Student: What surface of the target does the binder cover?

Tutor: The target is a tellurite resistance protein from Alphaproteobacteria. The binder covers an exposed loop, the neighbouring strands and part of the N-terminal tail, a mix of hydrophobic and charged residues. Structures and outcomes alike are computed, with no laboratory measurement behind them.

Student: The target sequence is: MSYVRWSRNVNSHKTPSNQRPEGLPDGVEPYRQSPVFTQDSVPDAFLQEHNTKDGVWAVIHVDSGKLFFEVPSTGTEKTLEAGDITVAEPVVPHRVEPIGAVSFWVEFWR

The starting binder, a minibinder with two helices, is: NDDEDFDEMVMMMYMMMASMLRPIIEWLRSGGSGSPDSEEARRIRRLMREFLEALRELLELLEERAAAQQ

Computed backbone of the complex, before any changes:
């Protein structure tokens, strides 16, 4: 199955068991996981600049393929590969773009 | 709050499902390619299965919320 059920539990996604992602302040915790998106299912809104609410970090997990991640206000540009993660900070506009076939999901922290 | 978090998840699911539907509808409007083993036909069938699963998940979320509001 290329699509996994979204839920907070590990059966739908693997939460990295050993790490708290870099860039998260002390005291925030994960509270929601997105569905797994692919190049065919990623919302159009994610391909354009968008942001989370104040106080909400988005931790992007790439399971397979490659995902471009960009934060125009800082000039950040990353190509994420399988196993990579990155953090989108609250309110800061960012976007993603699949590079070919990809699967990725987002874990929200607050 | 929990209501706002739920509404955001539903919107995200809606947007994902809308993205999946576009190529499915286009393939159907073209009459569907003749070969069931073509890469395009396999991709469309995969998307159809994924869309149905997303819809089932959305229904479960809505039912859980309705039960919690009792």
């Amino acid at each position: 199955m290329s699509y996994v059920r979204w839920s907070r539990n590990v059966n739908s996604h693997k939460t990295p068991s050993n790490q708290r992602p870099e860039g998260l302040p002390d005291g925030v915790e994960p509270y929601r996981q997105s569905p797994v998106f692919t190049q065919d299912s990623v919302p159009d809104a994610f391909l354009q600049e968008h942001n989370t609410k104040d106080g909400v970090w988005a931790v992007i997990h790439v399971d397979s393929g490659k995902l471009f991640f960009e934060v125009p206000s800082t000039g950040t540009e990353k190509t994420l590969e399988a196993g990579d993660i990155t953090v989108a900070e609250p309110v800061v506009p960012h976007r993603v773009e699949p590079i070919g076939a990809v699967s990725f999901w987002v874990e929200f922290w607050r | 709050n929990d209501d706002e978090d739920f509404d955001e998840m539903v919107m995200m699911m809606y947007m994902m499902m809308a993205s999946m539907l576009r190529p499915i509808i286009e393939w159907l409007r073209s009459g569907g390619s003749g070969s069931p083993d073509s890469e395009e036909a396999r991709r469309i069938r995969r998307l159809m299965r994924e869309f149905l699963e997303a819809l089932r998940e959305l229904l479960e979320l809505l039912e859980e919320r309705a039960a919690a509001q009792q």

What does the binder substitution pair Met15→Glu/Leu47→Thr do?

Tutor: That mutant is a poorer predicted binder, so the starting sequence remains our working design. Glu15 rests on the target's Pro43 as methionine does, but Thr47 hardly reaches the target's Asp40, which leucine lies against. The shorter side chain may be the cost, though the two changes are not separated.

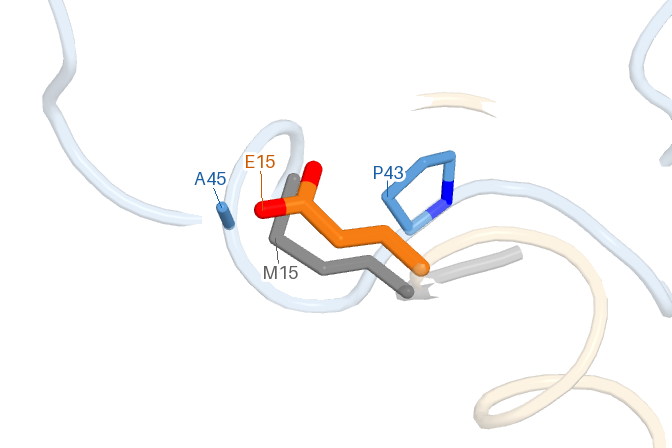
Met15→Glu near target Pro43 and Ala45, with the old side chain gray, the new one orange and target residues blue. Throughout, dashed lines are the polar contacts of just the one model drawn; the discussion ignores those that don't recur across predictions.

Student: What about Phe6→Tyr/Arg43→Glu?

Tutor: It scores below the working design, with no reliable placement on the target. Beforehand, binder Phe6 only grazes the target's Arg32, while binder Arg43 forms a salt bridge with the target's Asp40. Glutamate there would face another negative charge, a plausible source of trouble.

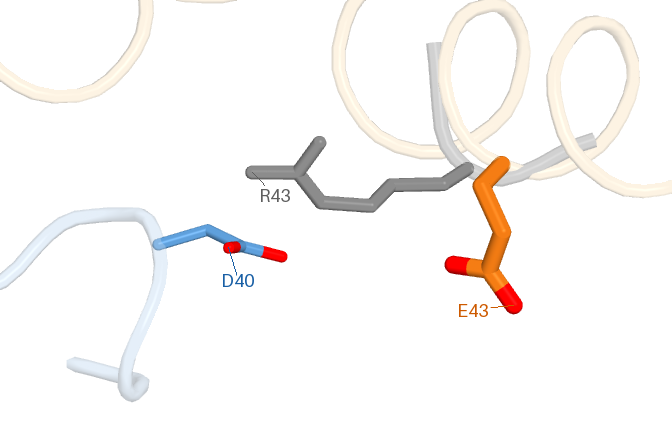
Arg43→Glu near target Asp40, with the mutant laid onto the earlier design's pose.

Student: And Glu4→Gln/Met13→Lys?

Tutor: This is predicted to bind worse, and its position is also uncertain. Glutamine lacks the charge that pairs Glu4 with the target's Lys53. Lysine puts a charge where Met13 lies against the target's Trp6. Either could matter.

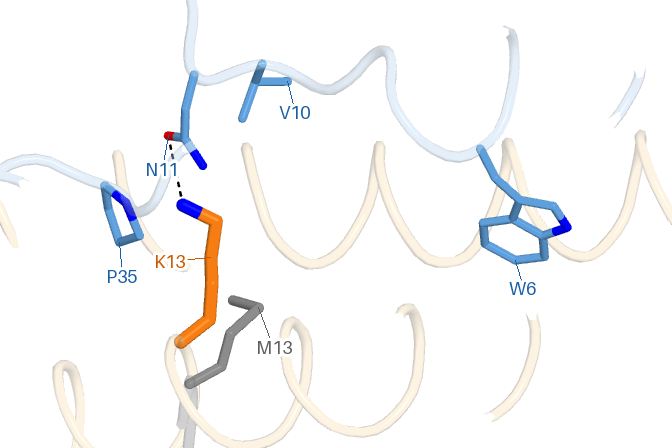
Met13→Lys with target Trp6, Val10, Asn11 and Pro35.

Student: How does Met20→Gln/Leu61→Met fare?

Tutor: It ranks about level, and the working design stays. The binder shifts, but position 20 still meets the target's Ser41 and position 61 the target's Trp6. Both replacements are flexible and similar in size to the originals, which may be enough for these contacts.

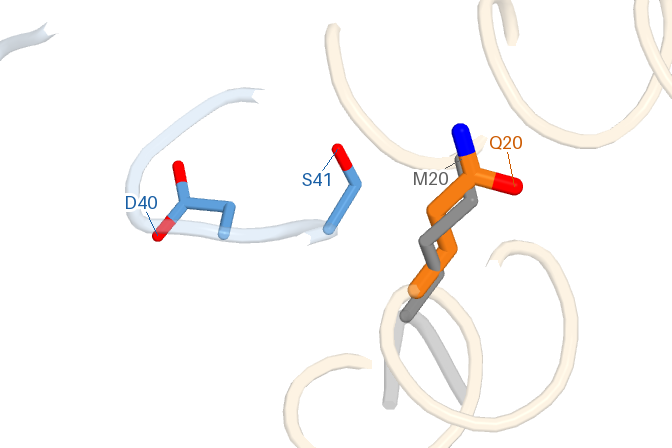
Met20→Gln beside target Asp40 and Ser41.

Student: What happens with Glu8→Asp/Ser33→Ala?

Tutor: That is a better predicted binder, and it becomes the working design. Glu8 pairs with the target's Lys53; the shorter Asp8 keeps that bridge while also lying against and pairing with the target's Arg32. The binder shifts, and its Glu60 loses a bridge to the target's Arg5. Loop position 33 has no lasting target contact either way, so an acid serving two basic neighbours is the likelier explanation.

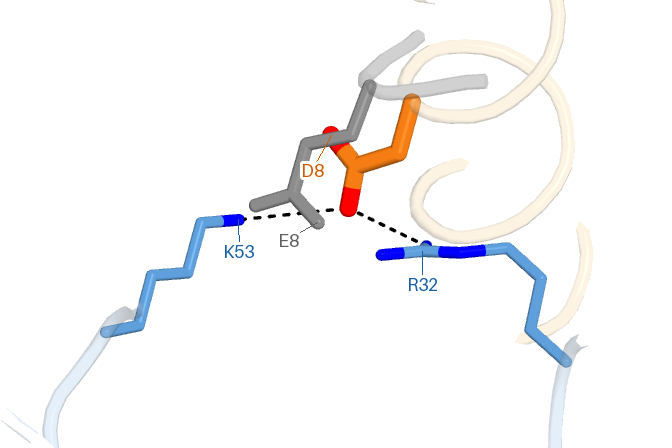
Glu8→Asp with target Arg32 and Lys53.

Student: What does Met9→Leu/Met15→Ile/Leu61→Phe give?

Tutor: It ranks far lower, and no dependable complex emerges. In the working design, Met9 touches the target's Val4 and Trp6, Met15 its Pro43, and Leu61 its Trp6. All three replacements are hydrophobic, but branched or aromatic side chains may fit these spots differently. No single culprit can be picked out.

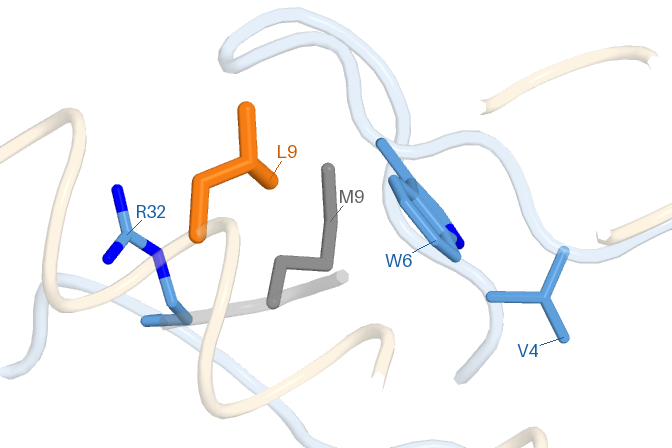
Met9→Leu near target Val4, Trp6 and Arg32.

Student: And Asp5→Glu/Ser19→Met?

Tutor: The mutant scores far below the working design and cannot be placed with confidence. Binder Asp5 sits against the target's Tyr31 and pairs with its Arg110; glutamate keeps the charge but adds length. Binder Ser19 hydrogen-bonds to the backbone of the target's Val42 and Asp44. Methionine has no hydroxyl and needs more room, so it probably suits that close approach badly.

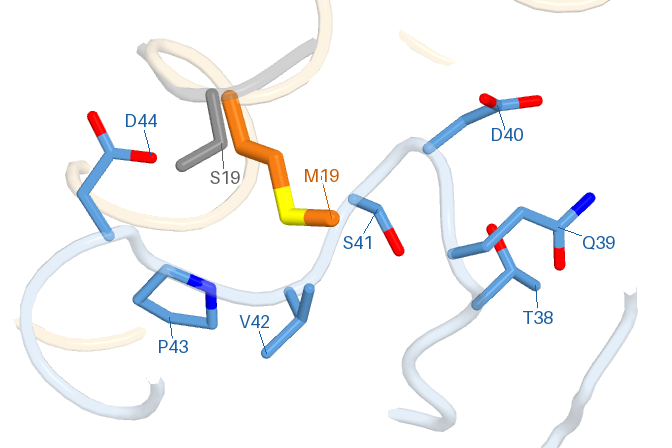
Ser19→Met beside the target stretch from Thr38 to Asp44, with the mutant laid onto the earlier design's pose.

Student: What about Met12→Leu/Ala54→Ile?

Tutor: Predicted binding is worse. Met12 nestles among the target's Ser34, Pro35, Phe37 and Phe108. Leucine keeps the first three but meets Phe46 in place of Phe108. Methionine's longer, unbranched chain may fill this hydrophobic patch better. Position 54 stays clear of the target, although isoleucine could affect the binder's own packing.

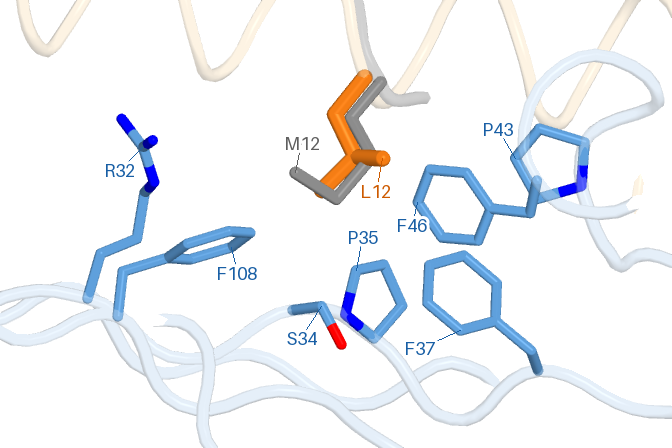
Met12→Leu among target Ser34, Pro35, Phe37, Phe46 and Phe108.

Student: How does Pro23→Ile/Leu47→Ile/Glu50→Asp do?

Tutor: It is a far better predicted binder, and all three substitutions enter the working design. Ile23 lies against the target's Asp40, which proline does not steadily reach. Ile47 keeps leucine's contact with that residue, and position 50 makes no regular target contact before or after. Binder Asp5 also trades its contact with target Tyr31 for a backbone hydrogen bond to target Arg32. Removing a proline may steady the first helix as well as adding contact, but the credit belongs to the group.

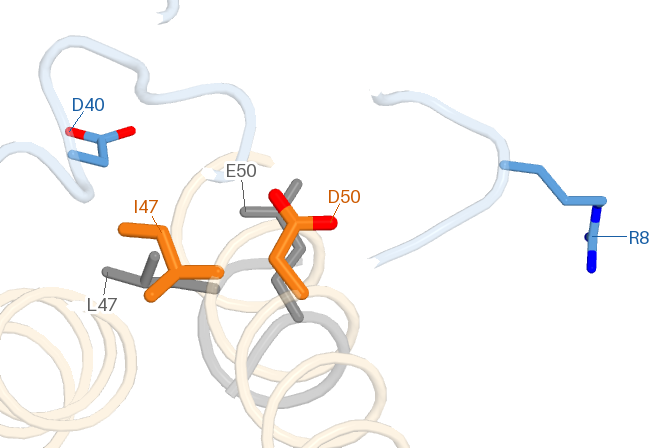
Leu47→Ile and Glu50→Asp with target Arg8 and Asp40.

Student: What comes of Val10→Ile/Glu57→Thr?

Tutor: The ranking is essentially unchanged, so neither is kept. Binder position 10 stays off the target. Thr57 gives up glutamate's contacts with the target's Trp6 and Ser7, and binder Arg22 loses its bridge to the target's Asp44. Those contacts seem dispensable here, unless Ile10 compensates in some unseen way.

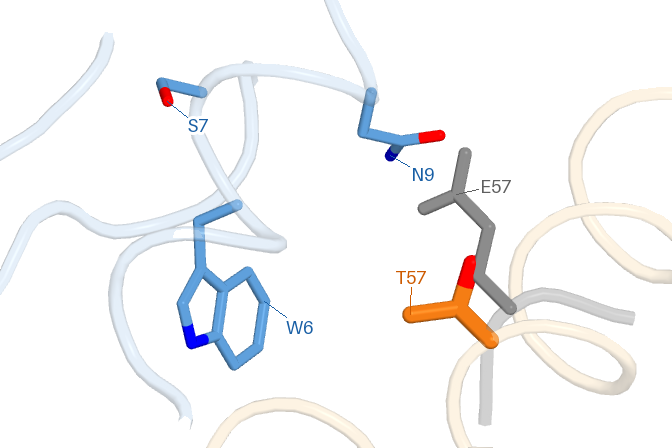
Glu57→Thr near target Trp6, Ser7 and Asn9.

Student: And Met9→Gln/Arg22→Asp/Arg43→Lys?

Tutor: This is predicted to bind far worse, with no settled binding position. Beforehand, Met9 touches the target's Trp6, while Arg22 and Arg43 pair with its Asp44 and Asp40. Lysine keeps the charge at 43, but Asp22 would put acid against acid. That could cost more than simply losing a bridge, though the other changes may contribute.

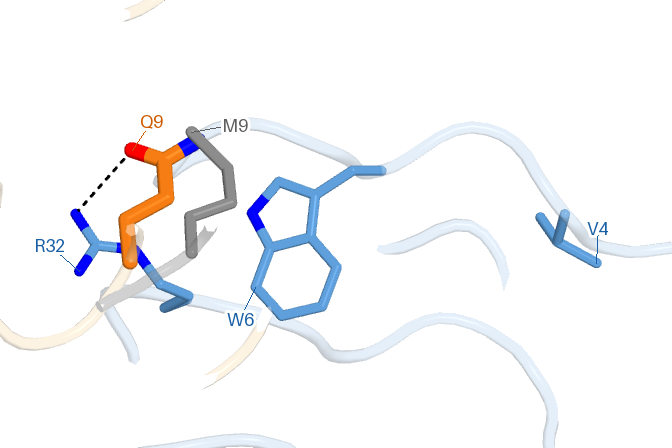
Met9→Gln near target Val4, Trp6 and Arg32.

Student: What does Glu4→Asp/Asp5→Val/Glu57→Asp do?

Tutor: It ranks far lower and yields no trustworthy arrangement. Valine cannot make the salt bridges that binder Asp5 forms with the target's Arg32 and Arg110, which makes it a natural suspect. The other changes shorten the acids reaching the target's Lys53, from position 4, and its Trp6 and Ser7, from position 57.

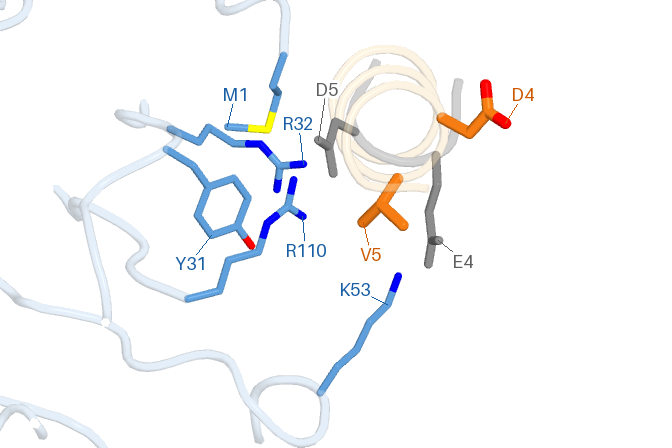
Glu4→Asp and Asp5→Val near target Tyr31, Arg32, Lys53 and Arg110, with the mutant laid onto the earlier design's pose.

Student: What about Glu4→Ala/Glu57→Ile?

Tutor: That one scores below the working design. Ala4 loses the bridge to the target's Lys53, and Ile57 leaves the target's Trp6 and only brushes Ser7, although binder Met12 gains contact with target Pro35. Since the Thr57 mutant gives up similar contacts at no clear cost, the missing charge at position 4 seems the likelier cause.

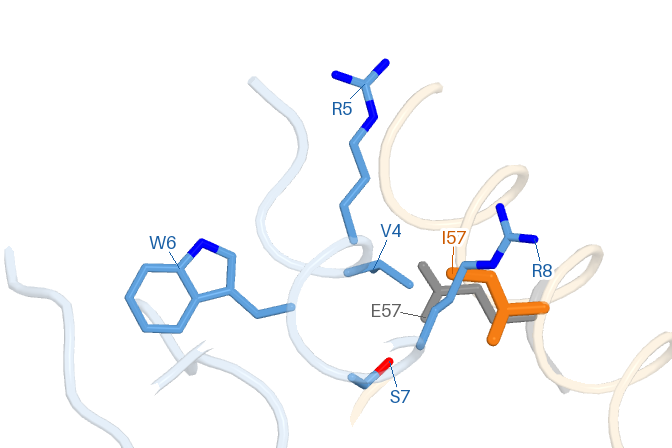
Glu57→Ile beside the target stretch from Val4 to Arg8.

Student: And Met9→Thr/Met15→Glu?

Tutor: It ranks higher and takes over as the working design. Thr9 gives up methionine's contact with the target's Trp6 and just skims its Val4 and Arg32, while Glu15 stays on its Pro43. Binder Met12 gains the target's Pro35 and Phe46, and binder Asp5 returns to target Tyr31, losing the backbone bond to Arg32. A smaller residue at 9 may let the helix settle onto the hydrophobic patch. Glu15 also appears in the poorer mutant with Thr47, so its effect may depend on its companions.

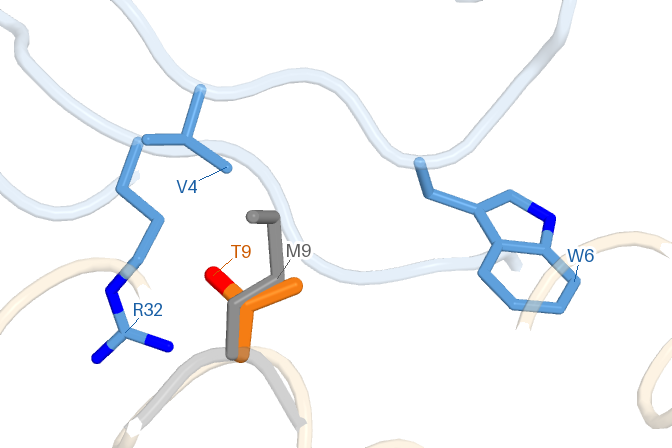
Met9→Thr near target Val4, Trp6 and Arg32.

Student: How does Asp2→Pro/Met16→Ser fare?

Tutor: It is a poorer predicted binder. Met16 spans the target's Pro35, Phe37 and Ser41; serine keeps Phe37 and hydrogen-bonds to the Ser41 backbone, but loses Pro35. The binder shifts, its Met13 moving from target Trp6 to Pro35 and its Met12 leaving Pro35. Pro2 grazes the target's Arg32, where aspartate has no steady partner. The new hydrogen bond apparently does not repay the lost packing.

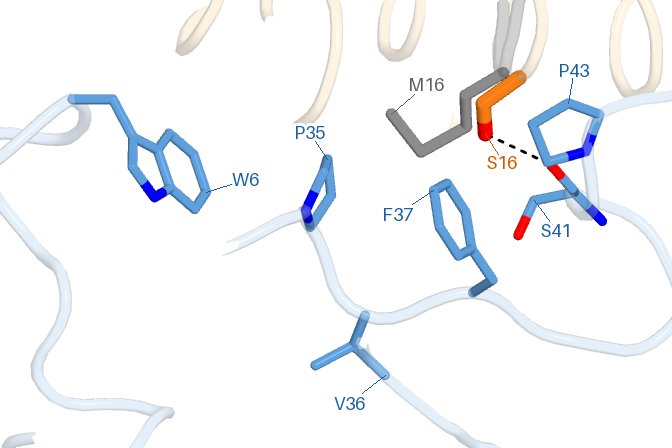
Met16→Ser with target Trp6, Pro35, Phe37 and Ser41.

Student: What about Asp2→Pro/Trp27→Phe/Leu61→Tyr?

Tutor: The mutant is predicted to bind far worse, and its placement is unreliable. None of these binder positions consistently touches the target in the working design, so the contacts do not explain it. Trp27 might support the binder's own fold, but that is a guess.

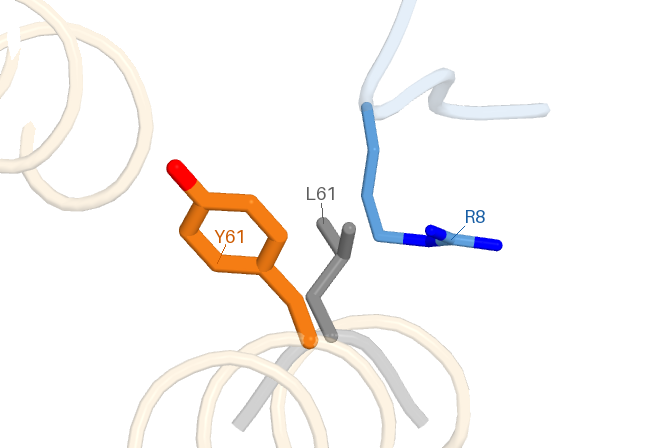
Leu61→Tyr near target Arg8.

Student: And Met16→Ser/Gly34→Ala/Leu61→Tyr?

Tutor: It scores below the working design. Ser16 again keeps the target's Phe37 and bonds to its Ser41 backbone while losing Pro35. Binder positions 34 and 61 have no lasting target contact before or after. The same loss in two different mutants strengthens the inference that position 16 needs more bulk than serine offers.

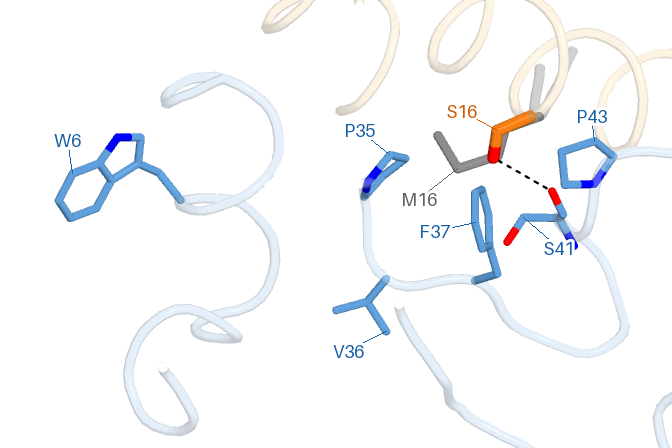
Met16→Ser with target Pro35, Val36, Phe37, Ser41 and Pro43.

Student: Which design comes out best overall?

Tutor: The one carrying Glu8→Asp/Met9→Thr/Met15→Glu/Pro23→Ile/Ser33→Ala/Leu47→Ile/Glu50→Asp. It ranks far above the start, with a confidently predicted interface. Its sequence is: NDDEDFDDTVMMMYEMMASMLRIIIEWLRSGGAGSPDSEEARRIRRIMRDFLEALRELLELLEERAAAQQ

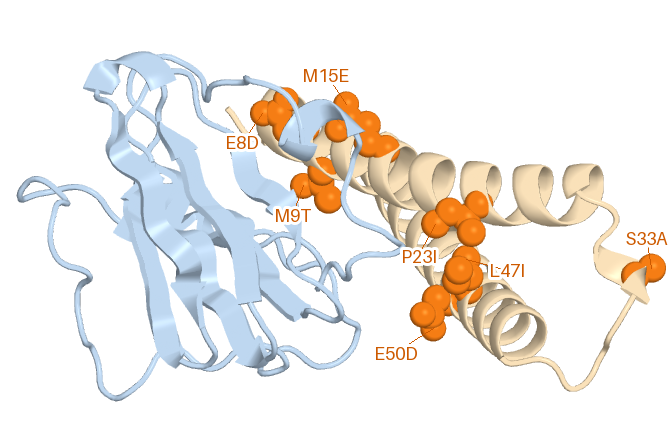
The whole final complex, with the target pale blue, the binder pale orange and side chains that differ from the start as orange spheres.

Student: So what does this target want from a binder?

Tutor: The predictions favor a helix with long, flexible hydrophobic side chains at its centre. Binder Met12 covers the target's Pro35, Phe37, Phe46 and Phe108, Met16 covers Pro35, Phe37 and Ser41, and Met13 meets Trp6. A small hydroxyl at binder position 19 suits the backbone of target Val42.

Around that centre, they favor complementary charges: acids at binder positions 4, 5 and 8 toward the target's basic cluster of Arg32, Lys53 and Arg110, and arginines at 22 and 43 toward its Asp44 and Asp40. Isoleucines at binder positions 23 and 47 lie against Asp40, and the best design accommodates polar residues at 9 and 15.

The predictions argue against shrinking binder position 16, branching 12, enlarging 19, removing the charge at 4 or 5, or putting acids at 22 or 43. Every substitution comes with at least one other, so each of these preferences remains an inference.